Designing a nanobody against a PqqD family chaperone

The target is a PqqD family peptide modification chaperone from Halomonas, or possibly one domain of it.

Target sequence: MQKQLDISCCVQRAVSPLSSQVGDDLVLLSVERGMYYGVPVVGRRIWELMDKQVAISAICDQLMREFTVDRDTCENQVLDFIGQLEEEKLVKLVVSI

Starting nanobody: EVQLVESGGGLVQAGGSLRLSCAASGSVTSDNPMGWYRQAPGKQRVVVASIEGSGSTDYSNSVKGRFTISRDNAKNTVYLQMNSLKPEDTAVYYCWLRKTAFLYYWGQGTQVTVSS

Modelled complex:
Amino acid sequence: MQKQLDISCCVQRAVSPLSSQVGDDLVLLSVERGMYYGVPVVGRRIWELMDKQVAISAICDQLMREFTVDRDTCENQVLDFIGQLEEEKLVKLVVSI
Amino acid sequence: EVQLVESGGGLVQAGGSLRLSCAASGSVTSDNPMGWYRQAPGKQRVVVASIEGSGSTDYSNSVKGRFTISRDNAKNTVYLQMNSLKPEDTAVYYCWLRKTAFLYYWGQGTQVTVSS
């Protein structure tokens, strides 16, 4: 089964990265890579929503209630962000059989 | 995967100059914005300078006219030329690269110390 990321996929943030807030940003530390990542306000909100398993479409629904953004922009930016996080092993794709 | 390596920091007298470099490698392109933050002891990290994929630059008011950011797109390397350095410029300087709208990477930092 190909693990192509789309809005129907469910995701959950990995437990392995350390996180803290610095100013308005969330800062993530990947222990595996020894690398720091900055996550601005909207990305911090996405990170919070992935505390438990959640569909990407549900993340987008919630962001559109909280921020002024059109659906296409929201979905593209969220998919791009989560896709990069998954590549860095900071989130997990949750697959149902 | 993205890796950032800063260099060029050190100890310099007030009025002197330093040039910082930051080489980006991995899945990066010239379209990725890059820039510098600095963090002085006991203070919050603050923006110093940025350069967009277009080459458009921006500077904090505290460094305008003294610092110049530039980029070599062929090497994915950004530079910070720091002239007329002051003791208040003493900080750890961090390179950053923006990968997506909500995610940026930053390096390990390089120390700049400006003595009076």

Residues are numbered sequentially along each chain, without an antibody numbering scheme. The structures and binding outcomes described here all come from a model, and none has been measured.

The site has two parts. Target strands supply Val27 and Gly34 through Val39, flanked by the loop residues Arg33 and Pro40. Helices supply Val42, Gly43, Ile46, Gln77, Asp80, Phe81, Gln84, Leu85, Glu87 and Glu88.

The starting nanobody binds in the model mainly through its CDR3 loop. Its Phe102 and Leu103 lie against target Phe81 and nearby residues, while its Tyr104 and framework Trp106 form backbone hydrogen bonds with target Gly38 and Tyr36. Each variant is made from, and compared with, the best design so far, called the incumbent. Edited residues always belong to the binder.

Q: What happens on changing Tyr105 to Asp in CDR3?

A: The edit is predicted to be severely damaging. Tyr105 rests against target Met35, Tyr37 and Glu88 and hydrogen-bonds to Gln84 and Glu88, whereas the variant has no reliable placement. Aspartate is probably too short and polar to cover this patch, and it may repel Glu88.

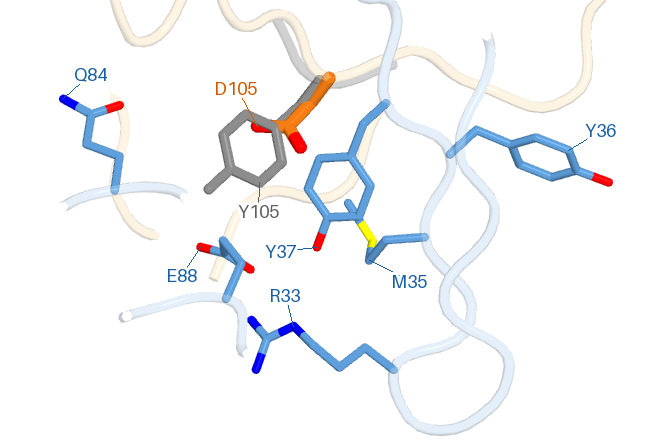
Tyr105 to Asp, with the old side chain gray, the new one orange, and target residues, including Met35, Tyr37 and Glu88, blue. Dashes in these pictures mark polar contacts in a single prediction; some don't hold up in repeat predictions, and the text doesn't count them.

Q: What about Ala101 to His, Tyr104 to Phe and Tyr105 to Trp together?

A: Predicted affinity decreases sharply, and the model cannot settle on a complex. Ala101 had touched target Gln77, and Tyr104 had lain over Gly38 and Pro40. Larger rings at 101 and 105 may crowd the loop, but the three effects cannot be separated.

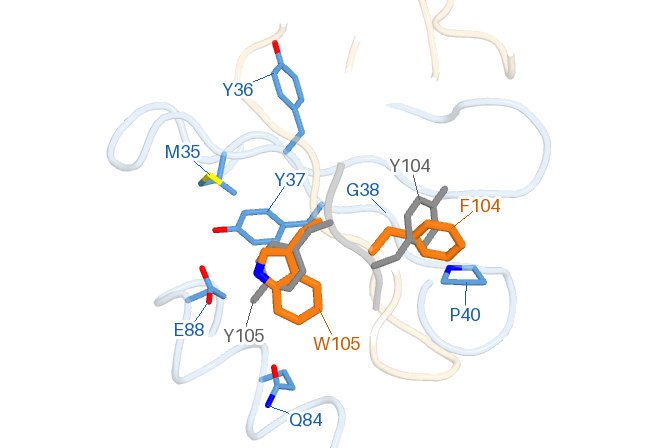
Tyr105 to Trp and Tyr104 to Phe, with target Met35, Tyr37, Gly38 and Pro40.

Q: How does Ser27 to Leu, in CDR1, fare with Thr100 to Ser and Tyr105 to Thr?

A: The set is computed to be unfavorable, and its position on the target is uncertain. Ser27 had only grazed target Glu87, while Thr100 had contacted Asp80 and Phe81. One plausible cost is that threonine at 105 cannot span Met35 and Tyr37.

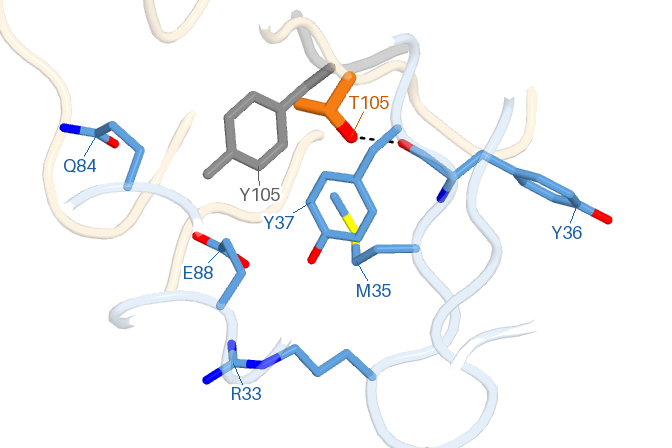
Tyr105 to Thr, with target Met35, Tyr37, Gln84 and Glu88.

Q: What follows from Leu103 to Ile, Tyr104 to Met and Tyr105 to Asn?

A: These edits are predicted to be strongly deleterious, leaving no dependable binding mode. Leu103 had nestled among target Tyr37, Phe81, Gln84 and Leu85. Isoleucine branches closer to the backbone and may fit differently, while asparagine offers little nonpolar surface at 105.

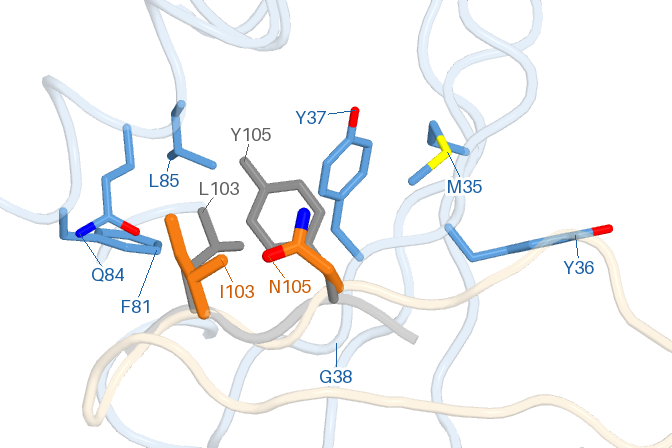
Leu103 to Ile and Tyr105 to Asn, with target Met35, Tyr37, Phe81 and Leu85.

Q: And Phe102 to Leu, Leu103 to Phe and Tyr104 to Trp?

A: Predicted affinity decreases steeply, and no convincing complex emerges. Phe102 had filled a pocket lined by target Val42, Gly43, Ile46, Gln77 and Phe81. All three replacements are hydrophobic, which suggests that shape matters here as well as greasiness.

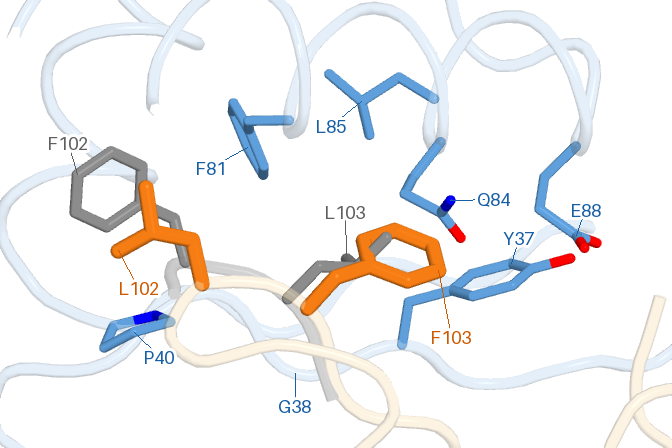
Leu103 to Phe and Phe102 to Leu, with target Tyr37, Pro40, Phe81 and Leu85.

Q: What does Lys99 to Ser do in CDR3?

A: It is predicted to be neutral, so the incumbent stays. Serine touches target Gln84 as lysine did, suggesting that this contact needs neither length nor charge. Binder Ser27 gains a hydrogen bond to Glu87 and Trp106 reaches Tyr37, with no net benefit.

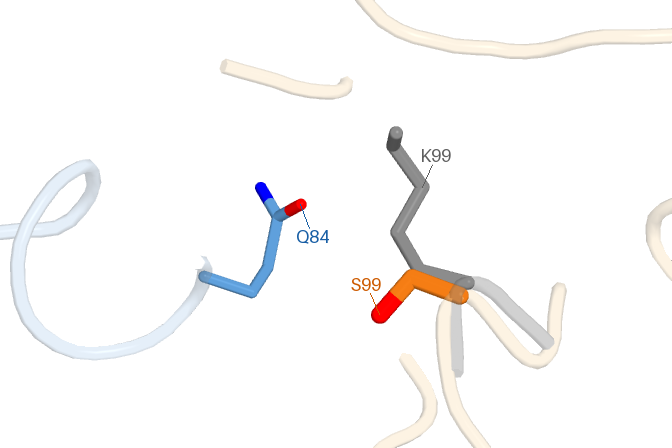
Lys99 to Ser, with target Gln84.

Q: How do Arg98 to Glu and Tyr105 to Trp perform as a pair?

A: They are predicted to be damaging, and the docking becomes uncertain. Arg98 had no consistent target contact, but reversing its charge could disturb CDR3 or repel the acidic helix. Alternatively, tryptophan may be too broad for the space by target Met35 and Tyr37.

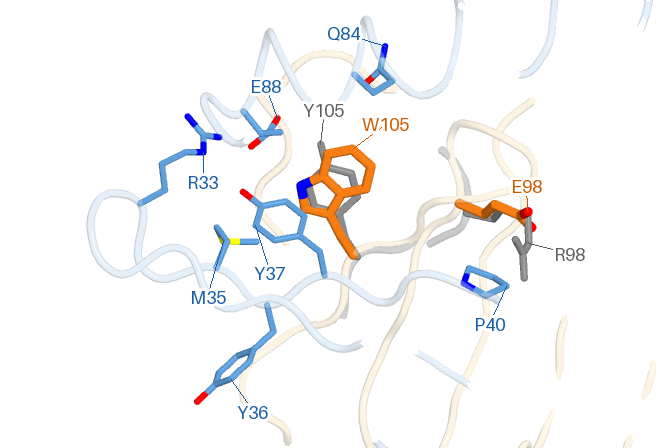
Tyr105 to Trp and Arg98 to Glu, with target Met35, Tyr37 and Glu88.

Q: What comes of Thr100 to Val, Phe102 to Ser and Tyr104 to Arg?

A: The combination is computed to be highly unfavorable, with no trustworthy placement. Serine would leave the pocket by target Val42 and Phe81 largely empty, and arginine brings charge near nonpolar Pro40. Either could contribute.

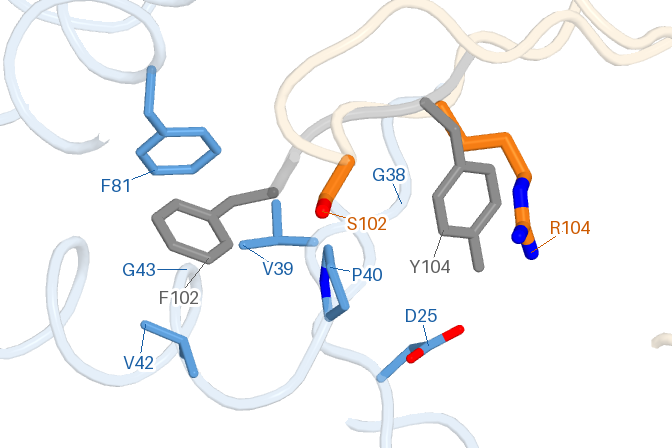
Phe102 to Ser and Tyr104 to Arg, with target Pro40, Val42, Gly43 and Phe81.

Q: What is the effect of Tyr105 to Met?

A: Predicted affinity increases, and this variant becomes the incumbent. Methionine keeps the packing against target Met35, Tyr37 and Glu88 while giving up both hydrogen bonds. The binder's Val2 backbone now bonds to Glu88, Leu4 meets Met35, and Ser27 bonds to Glu87. Binder Thr100, Ala101 and Leu103 lose contact with Asp80, Gln77 and Gln84, respectively. A slim, flexible, nonpolar chain may cover the patch while letting the nanobody's N-terminus approach.

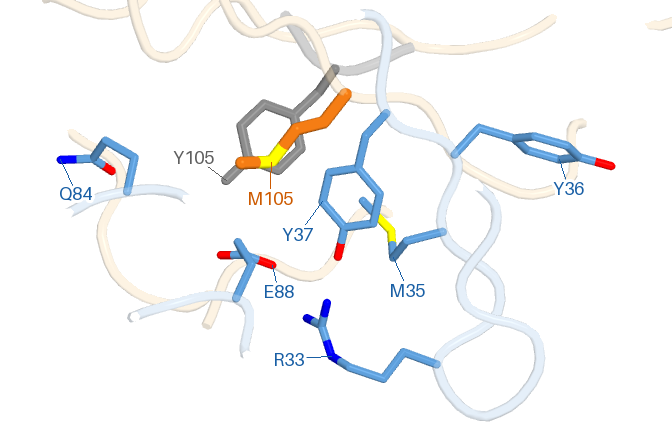
Tyr105 to Met, with target Met35, Tyr37, Gln84 and Glu88.

Q: With Met105 in place, what about Ser27 to Tyr and Ala101 to Gly?

A: The pair is predicted to be tolerated, without displacing the incumbent. Tyr27 trades serine's hydrogen bond to target Glu87 for packing, and position 101 only brushes the target before and after. Binder Lys99 gains a salt bridge to Glu87 and Thr100 bonds to Asp80 and Gln84, but these exposed links may do little more than replace bonds to water.

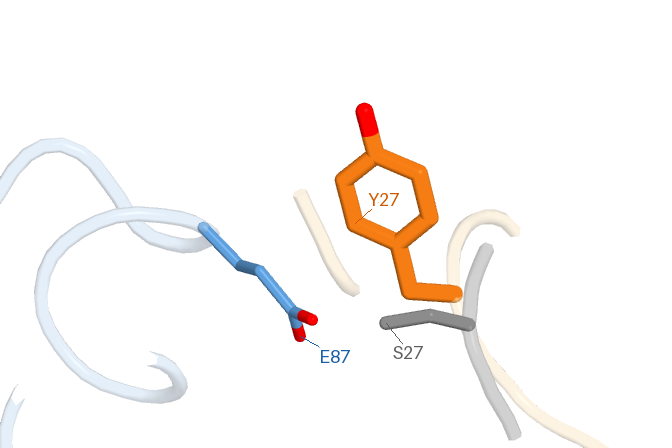
Ser27 to Tyr, with target Glu87.

Q: How do Lys99 to Ile and Leu103 to Glu fare?

A: They are predicted to be severely deleterious, and the model loses confidence in the complex. Isoleucine cannot keep lysine's hydrogen bond to target Gln84. The likelier cost is putting a charge where Leu103 sat among Tyr37, Phe81 and Leu85, though neither edit is tested alone.

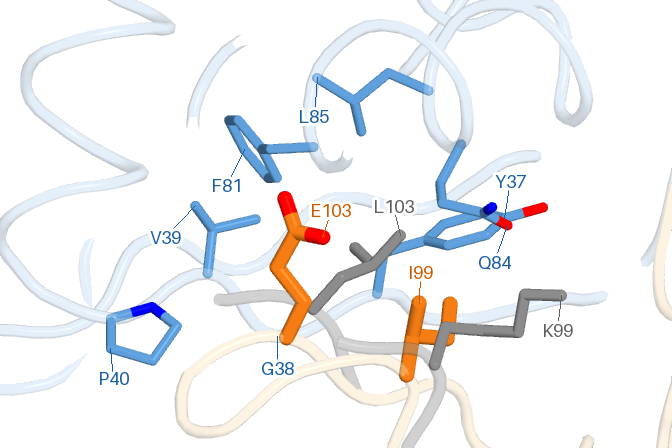
Leu103 to Glu and Lys99 to Ile, laid onto the incumbent's pose, with target Tyr37, Phe81, Gln84 and Leu85.

Q: What does Ser27 to Lys do?

A: Predicted affinity is essentially unchanged, and the edit is not kept. Lysine replaces the hydrogen bond to target Glu87 with packing and a salt bridge, and binder Lys99 pairs with Glu87 too. Charge pairs at the rim often repay little more than the cost of shedding water.

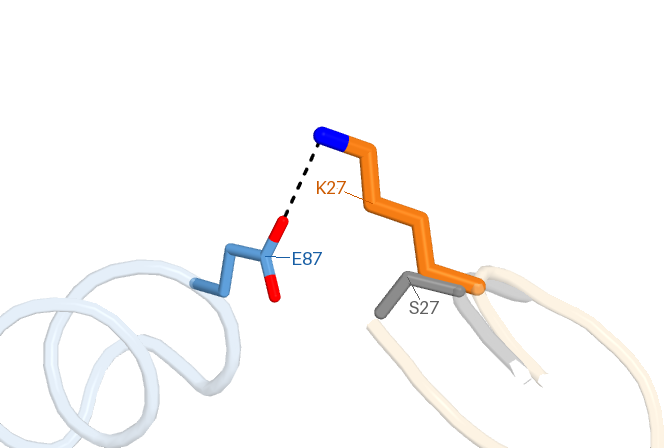
Ser27 to Lys, with target Glu87.

Q: What about Lys99 to Phe, Thr100 to Trp and Phe102 to Ile?

A: This variant is computed to be very unfavorable and cannot be placed reliably. Two large rings replace residues beside target Asp80 and Gln84, while the pocket by Val42 and Phe81 loses its ring. Crowding and underfilling are both plausible.

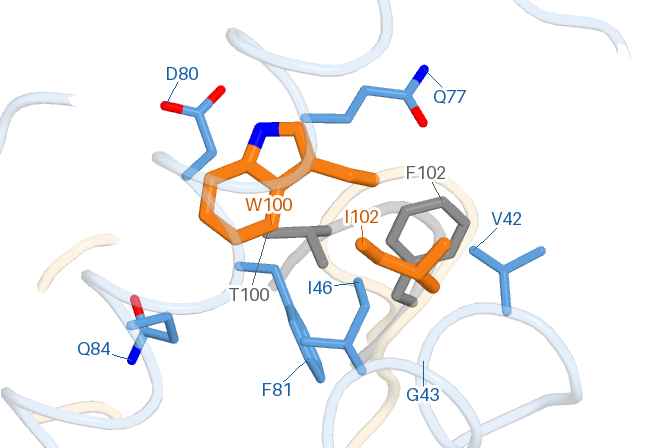
Phe102 to Ile and Thr100 to Trp, with target Val42, Asp80, Phe81 and Gln84.

Q: What results from Asn32 to Ala, in CDR1, with Thr100 to His?

A: The pair is predicted to be advantageous, and both edits enter the incumbent. His100 lies against target Asp80, Phe81 and Gln84, which threonine had only skimmed. Binder Lys99 gains a salt bridge to Glu87 and Leu103 regains Gln84, although Phe102 loses Gln77. Fuller coverage of the helix may help, but position 32, with no steady target contact in either form, could act indirectly.

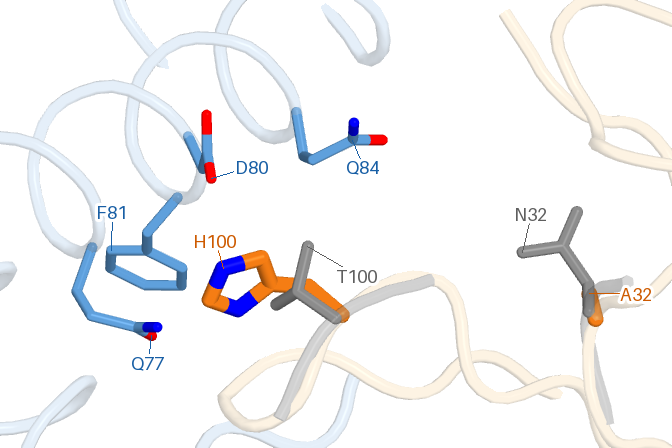
Thr100 to His and Asn32 to Ala, with target Asp80, Phe81 and Gln84.

Q: How do Phe102 to Ile, Leu103 to Phe and Tyr104 to Phe compare?

A: Predicted affinity decreases. Ile102 keeps target Phe81 but trades Val42 and Gly43 for Pro40. Phe103 extends to Val39, Glu88 and Leu90, while Phe104 holds the backbone bond to Gly38 but leaves Pro40. Wider contact at 103 does not rescue the variant, perhaps because the neighboring pocket is less well filled.

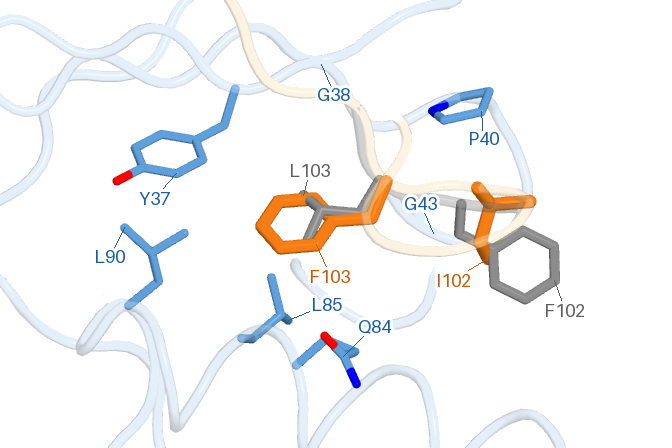
Leu103 to Phe and Phe102 to Ile, with target Tyr37, Pro40, Gly43 and Leu90.

Q: What happens with Arg98 to Gln and His100 to Thr?

A: Together they are predicted to be deleterious. Of histidine's target contacts, Thr100 retains only Gln84, and binder Met105 loses Glu88. Neither residue at 98 touches the target steadily, so the arginine might support the loop's shape, though the pair leaves the cause open.

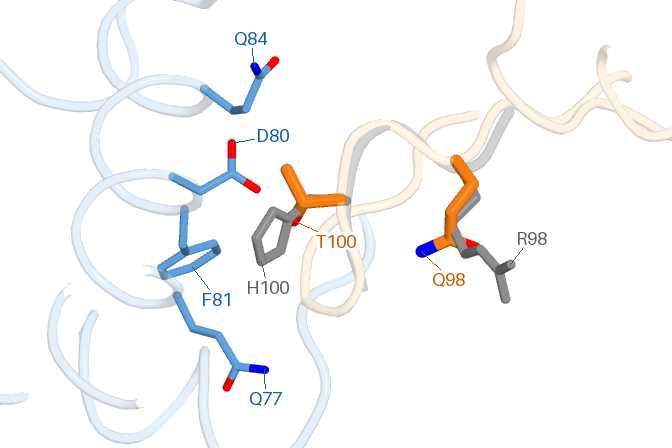
His100 to Thr and Arg98 to Gln, with target Asp80, Phe81 and Gln84.

Q: And Lys99 to Ala, His100 to Thr and Tyr104 to Phe?

A: This set is predicted to be beneficial and becomes the incumbent. Ala99 gives up lysine's hydrogen bond and salt bridge, simply resting on target Gln84. Thr100 touches Asp80 and Phe81, and Phe104 preserves the Gly38 backbone bond and Pro40 contact. Binder Phe102 regains Ile46 and Gln77, and Ala101 meets Gln77 again. Smaller neighbors may let Phe102 seat more fully, but no single edit can take the credit. Histidine at 100 is evidently dispensable in this setting.

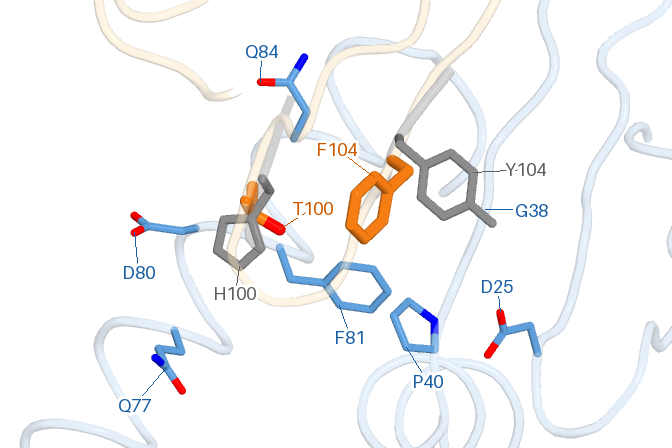
His100 to Thr and Tyr104 to Phe, with target Gly38, Pro40, Asp80 and Phe81.

Q: What follows from Ser27 to Tyr, Thr100 to His and Leu103 to Tyr?

A: The variant is predicted to be strongly damaging. His100 adds hydrogen bonds to target Asp80 and the Phe81 backbone, and Tyr103 reaches Val39 and bonds to Gln84. However, Tyr27 leaves Glu87, and binder Ala99, Ala101 and Met105 lose Gln84, Gln77 and Glu88, respectively. The larger ring at 103 may displace the loop, though these contacts do not fully explain so large a drop.

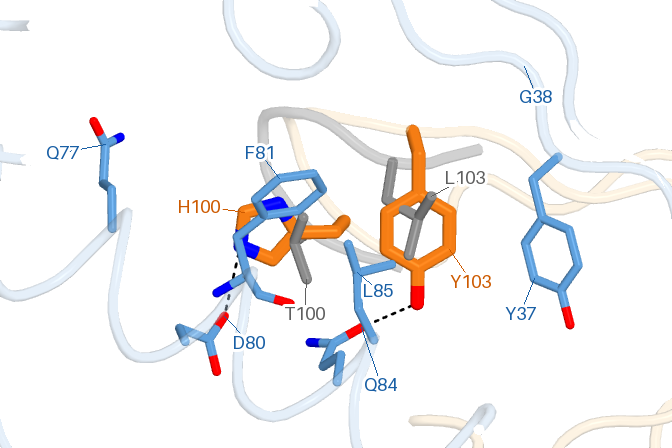
Leu103 to Tyr and Thr100 to His, with target Tyr37, Asp80, Phe81 and Gln84.

The best design overall carries Asn32 to Ala, Lys99 to Ala, Tyr104 to Phe and Tyr105 to Met, with position 100 back at threonine. It is predicted to bind far better than the start, with a confidently modelled interface.

Final nanobody: EVQLVESGGGLVQAGGSLRLSCAASGSVTSDAPMGWYRQAPGKQRVVVASIEGSGSTDYSNSVKGRFTISRDNAKNTVYLQMNSLKPEDTAVYYCWLRATAFLFMWGQGTQVTVSS

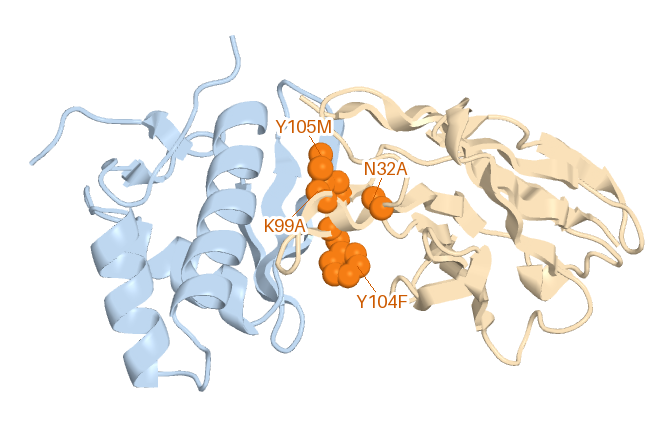
The final complex, with the target pale blue, the binder pale orange, and side chains that differ from the start as orange spheres.

The predictions favor a closely fitted, nonpolar CDR3. Binder position 102 suits phenylalanine, in the target pocket around Val42, Ile46 and Phe81, and 103 suits leucine, among Tyr37, Phe81 and Leu85. Every variant replacing either does worse, although each carries other edits too. The clearest single gain is methionine at 105, across target Met35 and Tyr37. Phenylalanine or tyrosine at 104, together with Trp106, accompanies backbone pairing with target Gly38 and Tyr36.

At the rim, the predictions allow small residues at binder positions 99 to 101 and show no clear reward for an extra salt bridge to target Glu87. They argue against aspartate at 105 and, less directly, against other short polar residues there, charge or larger rings at 103, and replacing Arg98.